Mutating an antibody against Listeria Lmo1139

The target was the Listeria protein Lmo1139: MQEVTIKLNEELKTINVSLVFASKNPQTNQTNVNLSYSEKDEQKWLQLFCVEEEIETLIPGIREGKITDLSQYVIQEVD

The starting antibody Fv, numbered sequentially along each chain, was: VH: EVQLVESGGGLVQPGGSLRLSCAASGFDFNLFFMNWVRQAPGKGLEWVGEIEIKPFSYTTHYAESVKGRFTISRDDSKNSLYLQMNSLKTEDTAVYYCARLNQNYPLGDNEDENKSPWGQGTTVTVSS VL: DIVMTQTPLSLSVTPGQPASISCKSSQSGSDVLLILLFNWVLQKPGQSPQRLIYEASNRDSGVPDRFSGSGSGTDFTLKISRVEAEDVGVYYCMQAEYFPTFGQGTKLEIK

The two are predicted to dock like this:
């Protein structure tokens, strides 16, 4: 797991990410980095909105623990 | 140990139906996209379809050759993947594998999360 | 649809000699995602498929170092520096970027 800081509802939050993957919405062409973490025994998912060119940096960087501050990104909770 | 085990194959006539099951163990099944892949006798591997995870509404996608006839479902509480095959044709004759193809990226050095398991396969024969 | 084209489709190799298999993707939605989700899969006779190489160049656990993968853009290569009898089987490239697709397979035989 990798520790990262996000901004959610204008509040900084530190999470332990267990999974990361990129996806693209085929209808809007929007690129997302999807993050999974566990909180209070519940698996939660976040979508980080980015441009496709950022995937090359974000995915390896998060996976390797080289990127730990994601607070500058727009992030949305997924149910 | 990370494992996938298919069942439910058999002999069926054209136009018939068959339901395949895949039992998963040794990993957090609900976190991963799951896939069906088939192999006709003497032929290569052909992707059949995938099912996404709960956060993405369990969305399914299918190869054009099976769209409208096959339905993939999953039951995360039973660690199980299913393939419902309807309107079967002779060209559907194949060994059917369930597989975790790692469409998502595992993090860290957890060996079990970085595996890409395939089951042993179950044989479907569609013949008159 | 992303079509994966392998060459050659069949390969007969004297033990101890090198082998090389090429795979070309018809397109990529993202060159970065294609590399990250590009795999080589081996199916030995009578066995289920098993992943050999992930992320284009990383060997799975237990894969001998005589296997190496490389690639950039849409062009990928699997090399075996010295073929052994246990290497026989069918090698498939695959991508899992959007909807998984496989190459046609390359059958490796010992001469």
């Amino acid at each position: 797991m990798q520790e990262v800081t996000i901004k959610l509802n204008e509040e900084l939050k530190t999470i332990n990410v267990s999974l990361v993957f990129a996806s693209k919405n085929p209808q809007t062409n929007q690129t997302n980095v999807n993050l999974s973490y566990s909180e209070k025994d519940e698996q939660k998912w976040l979508q980080l909105f980015c441009v496709e060119e950022e995937i090359e940096t974000l995915i390896p960087g998060i996976r390797e623990g080289k990127i730990t501050d994601l607070s500058q990104y727009v992030i949305q909770e997924v149910d | 140990e990370v494992q996938l085990v298919e069942s439910g194959g058999g002999l069926v006539q054209p136009g018939g139906s068959l339901r395949l099951s895949c039992a998963a163990s040794g990993f957090d099944f609900n976190l991963f996209f799951m896939n069906w892949v088939r192999q006709a006798p003497g032929k290569g591997l052909e992707w059949v379809g995938e099912i996404e995870i709960k956060p993405f509404s369990y969305t399914t996608h299918y190869a054009e050759s099976v769209k409208g006839r096959f339905t993939i479902s999953r039951d995360d509480s039973k660690n199980s993947l299913y393939l419902q095959m309807n309107s079967l044709k002779t060209e559907d004759t194949a060994v059917y594998y369930c597989a975790r193809l790692n469409q998502n990226y595992p993090l860290g050095d957890n060996e079990d999360e970085n595996k890409s398991p395939w089951g042993q396969g179950t044989t479907v024969t569609v013949s008159s | 649809d992303i079509v994966m084209t392998q060459t050659p489709l069949s390969l007969s190799v004297t033990p101890g000699q090198p082998a090389s298999i090429s795979c070309k993707s018809s397109q990529s939605g993202s060159d970065v995602l294609l590399i990250l989700l590009f795999n080589w899969v081996l199916q030995k006779p009578g066995q289920s498929p098993q992943r050999l190489i992930y992320e284009a160049s990383n060997r799975d656990s237990g894969v001998p170092d005589r296997f190496s993968g490389s690639g950039s853009g849409t062009d990928f290569t699997l090399k075996i520096s010295r073929v052994e009898a246990e290497d026989v089987g069918v090698y498939y490239c695959m991508q899992a970027e959007y909807f998984p697709t496989f190459g046609q397979g390359t059958k490796l035989e010992i001469k």

All structures and binding effects described here were predicted by computation, and none was measured.

Round 1 combined VH L31I in CDR-H1, VH L107Q in CDR-H3 and VL V32I in CDR-L1. The starting antibody could not be placed reliably on the target, so the old residues had no known partners. Predicted affinity stayed about level, and the start remained the running best. The variant's placement was uncertain too.

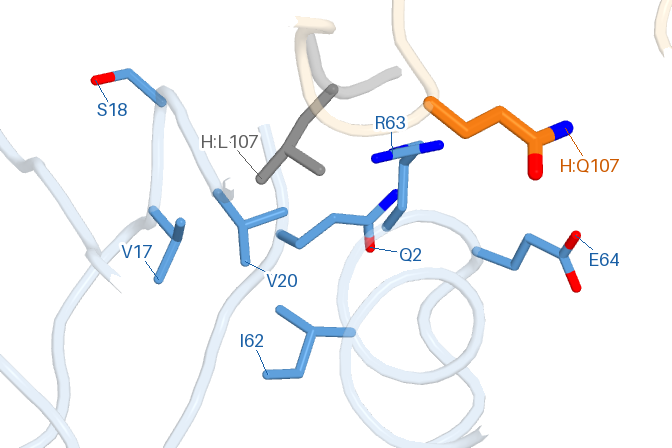
VH L107Q is shown near target V17, S18, V20 and I62, with the old side chain gray, the new one orange and target residues blue. Here and below, any dashes link polar atoms that lie close in one sampled model; some don't hold up in repeat predictions, and the text doesn't count them.

Round 2 tried VH E113S, trading a CDR-H3 glutamate of unknown contacts for a small, neutral serine. The mutation was computed to be about neutral and was dropped. Removing the charge left the binding mode unresolved.

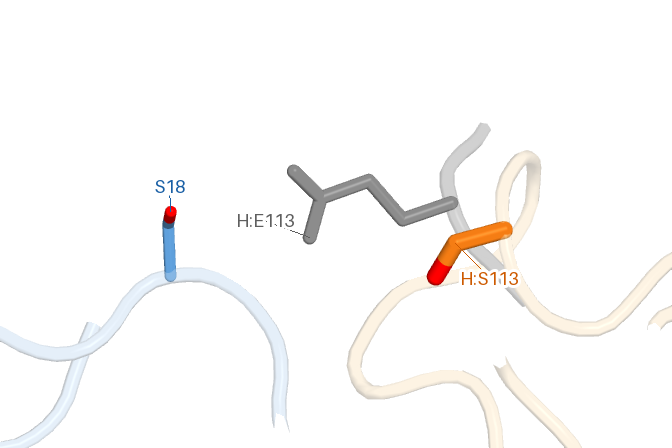
VH E113S is shown beside target S18.

Round 3 added a positive charge to CDR-L2 with VL N58K, again at a position with no assignable partners. There was no clear predicted gain or loss, so asparagine stayed. The lysine could not be located dependably against the target.

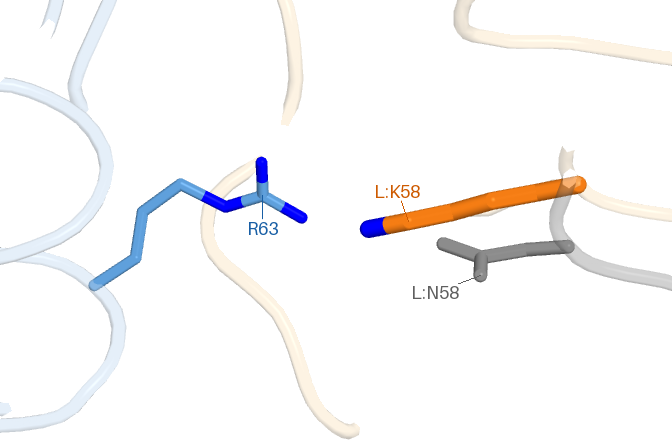
VL N58K is shown with target R63.

Round 4 reversed a charge in CDR-H2 with VH K54E, replacing a lysine whose contacts were unknown. The variant roughly tied the running best in silico and was set aside. The glutamate made no consistent contact with the target, which may be why its charge mattered little.

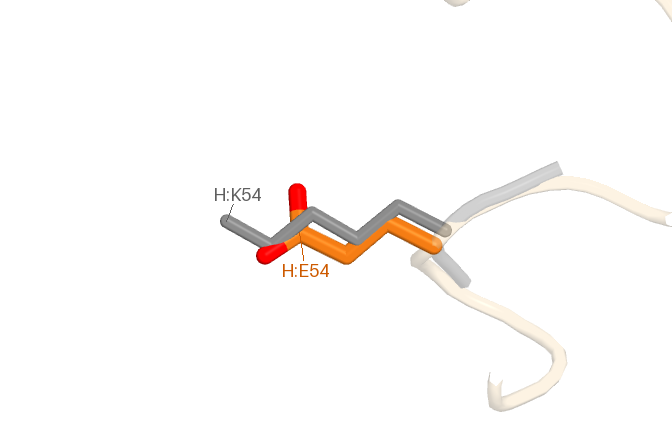
VH K54E is shown with no target residue near enough to draw.

Round 5 changed three loops of the still unplaced antibody through VH F33I, VH K54F and VL S30N. Predicted affinity hardly moved, and none was kept. No trustworthy arrangement of the complex emerged.

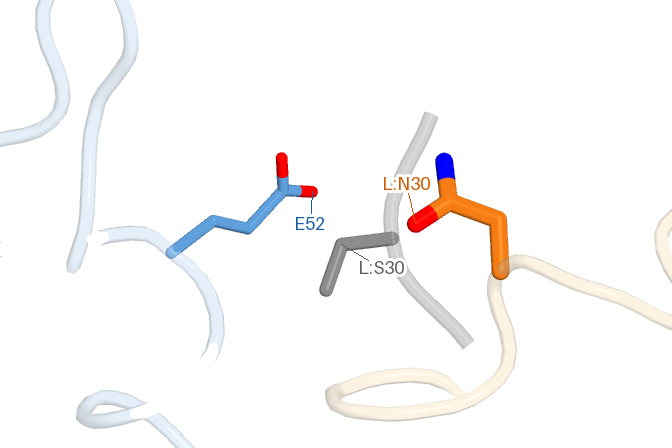
VL S30N is shown with target E52.

Round 6 introduced VH L31Y in CDR-H1, along with VH N104F and VH G108S in CDR-H3, all at positions without known partners. The result was a predicted gain, and this triple mutant became the running best. It also had a defined interface. VH F104 lay against target L19, F21 and W45, VH Y31 rested on target Q43, and VH S108 grazed target M1 and S18. A phenyl ring plausibly suited that hydrophobic patch better than a polar asparagine, although this round could not divide the credit.

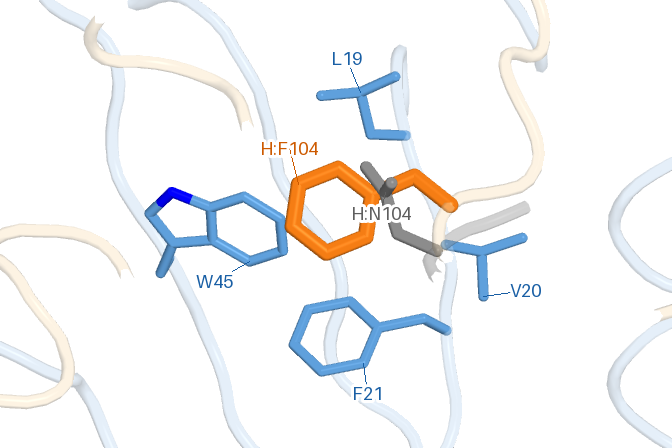
VH N104F is shown among target L19, V20, F21 and W45.

Round 7 made VL L34G, removing a CDR-L1 leucine that had no lasting contact with the target. Predicted affinity fell, and leucine stayed. The complex became uncertain, which direct contacts did not explain. Glycine may have loosened the loop or removed support within the antibody.

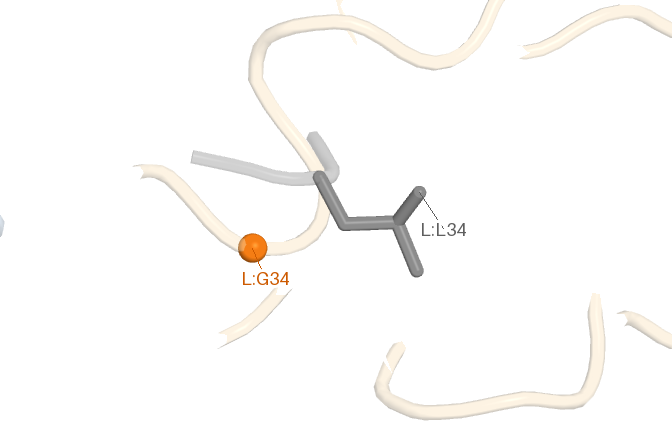
VL L34G is shown with no target residue within drawing range.

Round 8 tested VL L36R, where the leucine only brushed target I59 and R63. The mutation was computed to be unfavorable and was discarded. No reliable placement remained, but a new positive charge near target R63 could have been repelled.

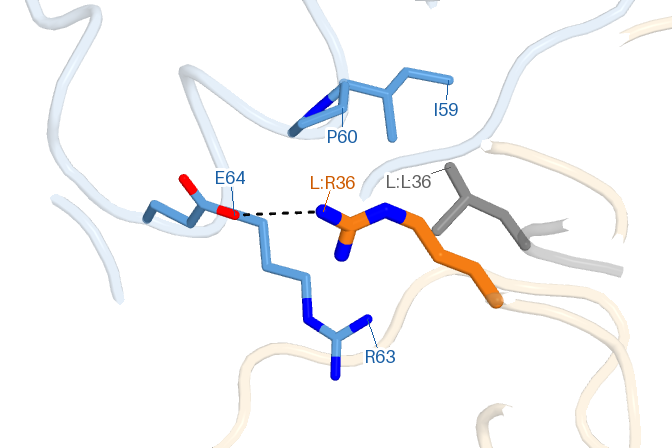
VL L36R is shown near target I59, P60, R63 and E64.

Round 9 brought VH P55R to CDR-H2, replacing a proline that sat against target W45. A large predicted loss followed, so proline was retained. The variant had no dependable binding mode. Proline offers a compact nonpolar ring to a tryptophan and also restrains its own loop, and a flexible, charged arginine probably did neither.

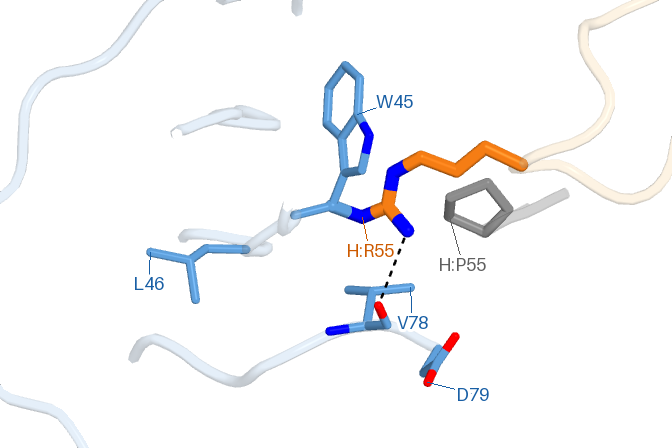
VH P55R is shown with target W45, L46, V78 and D79.

Round 10 combined VH F56R, VH Y105R and VL V32Y. VH F56 had touched target F21, N34 and W45, and VL V32 had touched target E56 and P60. VH Y105 had lain against target V20, F21, I59 and R63, with a backbone hydrogen bond to V20. The variant was far inferior by the score and was dropped. Its position on the target was unclear. Putting two arginines onto largely hydrophobic surface was a likely cause, though the bulkier VL residue may have contributed.

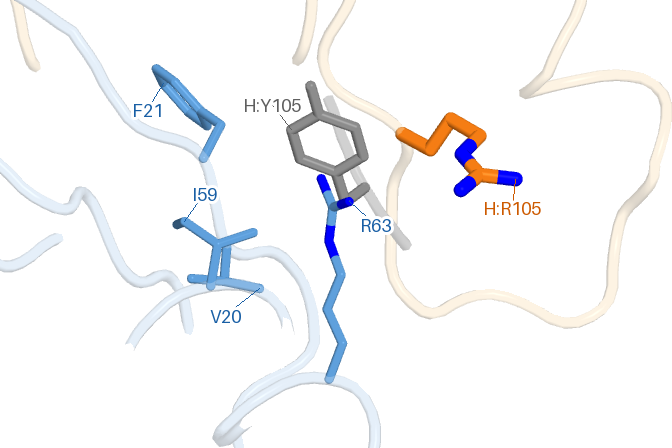
VH Y105R is shown among target V20, F21, I59 and R63.

Round 11 made the single mutation VH F56M, at the ring contacting target F21, N34 and W45. Predicted affinity was essentially unchanged, and phenylalanine stayed. Methionine touched target F21 and S23, while VH P55 gained target V78 and VH F104 lost target W45. A flexible hydrophobic side chain apparently made an even trade.

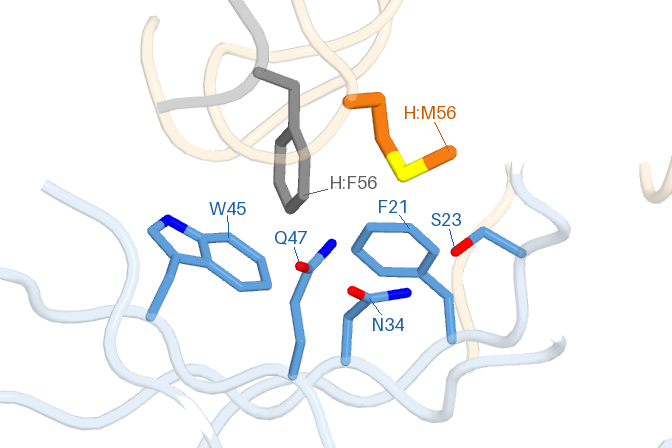
VH F56M is shown with target F21, S23, N34 and W45.

Round 12 replaced the same ring, with the same partners, through VH F56H. This variant underperformed in silico and was not kept. It could no longer be positioned with confidence. Since methionine had been tolerated and the more polar histidine was not, hydrophobicity seemed to matter more here than having a ring.

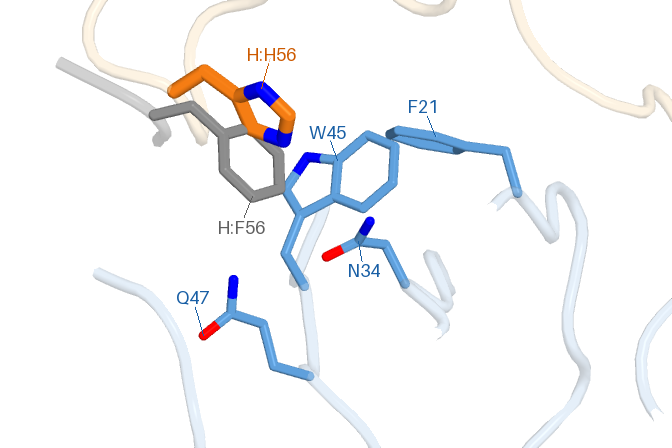
VH F56H is shown with target F21, N34, W45 and Q47.

Round 13 joined VH I53V, F104Q and P106V. The isoleucine had touched target W45, the phenylalanine had covered target L19, F21 and W45, and the proline had skimmed target S18, L19 and R63. The combination was computed to be roughly neutral, leaving the running best in place. VH V53 lost steady contact, VH Q104 kept only target L19 and F21, and VH Y105 lost target F21. Meanwhile, VH V106 settled on target L19, and VH S108 formed a backbone hydrogen bond with target S18. Gains and losses may have cancelled.

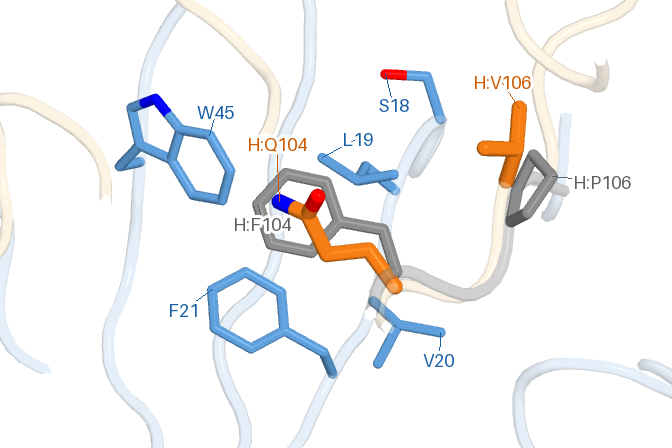
VH F104Q and P106V are shown with target S18, L19, F21 and W45.

Round 14 tried VL E55A in CDR-L2, where the glutamate formed a salt bridge with target R63. The outcome was a predicted loss, and glutamate remained. The modelled complex became unreliable, probably because alanine could not supply the charge pair that helped orient VL.

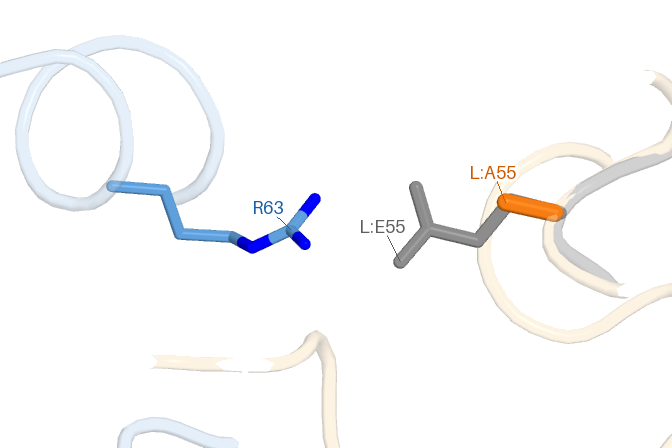
VL E55A, overlaid on the earlier design's pose, is shown with target R63.

Round 15 took VH P106V alone, replacing the proline that lightly touched target S18, L19 and R63. Predicted affinity rose sharply, and the mutation joined the running best. Valine pressed against target L19, VH S108 gained both close contact and a backbone hydrogen bond with target S18, and VL L33 reached target E56. Releasing proline's constraint probably let CDR-H3 align better with the target strand. This also suggested that VH I53V, F104Q or both had offset the benefit in round 13.

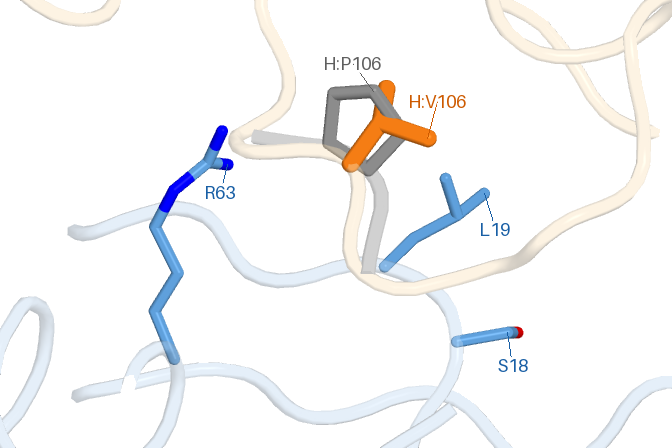
VH P106V is shown beside target S18, L19 and R63.

Round 16 enlarged the ring lying on target L19, F21 and W45 through VH F104W. The mutation was computed to be strongly unfavorable and was dropped. Tryptophan kept target L19 and F21 but lost W45, and VH S108 lost its hold on target S18, hydrogen bond included. New contacts elsewhere, such as VH Y31 with target L19, evidently did not compensate. The larger ring may have pushed the loop out of alignment.

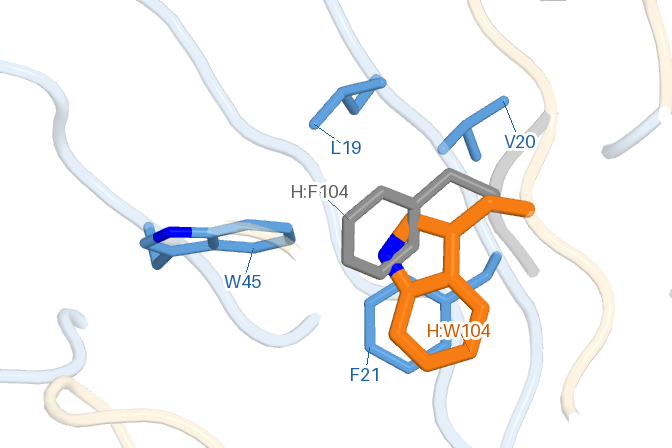
VH F104W is shown among target L19, V20, F21 and W45.

Round 17 exchanged that phenylalanine, on the same patch, for a flexible chain with VH F104M. Predicted affinity fell steeply, so phenylalanine stayed. Methionine touched only target F21, and the antibody shifted, separating VH V106 from target L19 and VH S108 from target S18. Hydrophobicity alone seemed insufficient at a site that suited the size and shape of a phenyl ring.

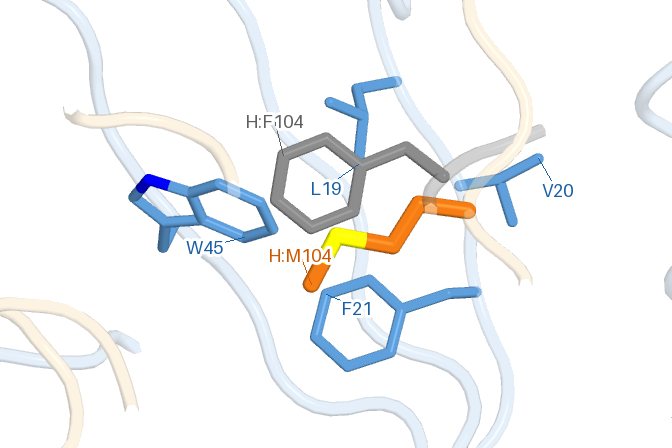
VH F104M is shown among target L19, V20, F21 and W45.

Round 18 tested VH E113Y, where the glutamate made only glancing contact with target S18 and L19. The variant outperformed the running best in silico by a wide margin and replaced it. Tyrosine lay against both residues, although VH Y105 lost target F21. The ring probably covered surface that glutamate suited poorly. Serine here had changed little in round 2, but that was before a defined interface existed, so the comparison was loose.

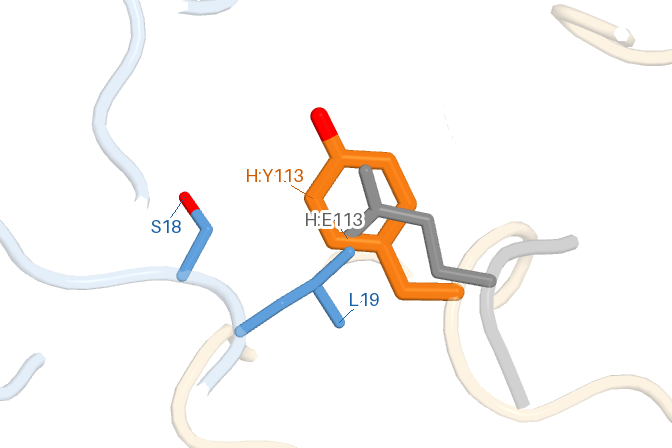
VH E113Y is shown beside target S18 and L19.

The best design overall carried VH L31Y, N104F, P106V, G108S and E113Y, with VL unchanged. It showed a large predicted gain over the start and a confidently modelled interface.

Its sequence was: VH: EVQLVESGGGLVQPGGSLRLSCAASGFDFNYFFMNWVRQAPGKGLEWVGEIEIKPFSYTTHYAESVKGRFTISRDDSKNSLYLQMNSLKTEDTAVYYCARLNQFYVLSDNEDYNKSPWGQGTTVTVSS VL: DIVMTQTPLSLSVTPGQPASISCKSSQSGSDVLLILLFNWVLQKPGQSPQRLIYEASNRDSGVPDRFSGSGSGTDFTLKISRVEAEDVGVYYCMQAEYFPTFGQGTKLEIK

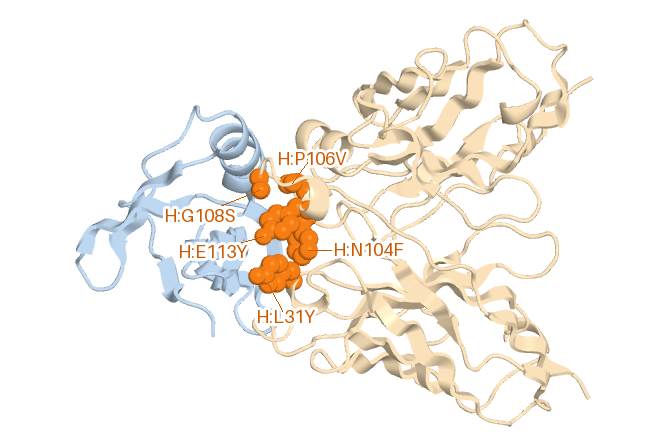
The whole final complex is shown with the target pale blue, the antibody pale orange and side chains that differ from the start as orange spheres.

The predictions favored a CDR-H3 running along the target strand from S18 to V20, with backbone hydrogen bonds from VH Y105 to target V20 and from VH L107 and S108 to target S18. Around that pairing, they preferred phenylalanine at VH 104 on target L19, F21 and W45, valine over proline at VH 106, and tyrosine over glutamate at VH 113. VH Y105 and L107 also reached the target helix, though neither was mutated alone.

On one flank, the favored design met target W45 with nonpolar VH I53, P55 and F56, with methionine tolerated at VH 56. On the other, VL V32 and L33 rested on the helix around target P60, and an acidic VL E55 paired with target R63. The predictions argued against tryptophan or methionine at VH 104, arginine at VH 55 or VL 36, histidine at VH 56, glycine at VL 34, and giving up the salt bridge.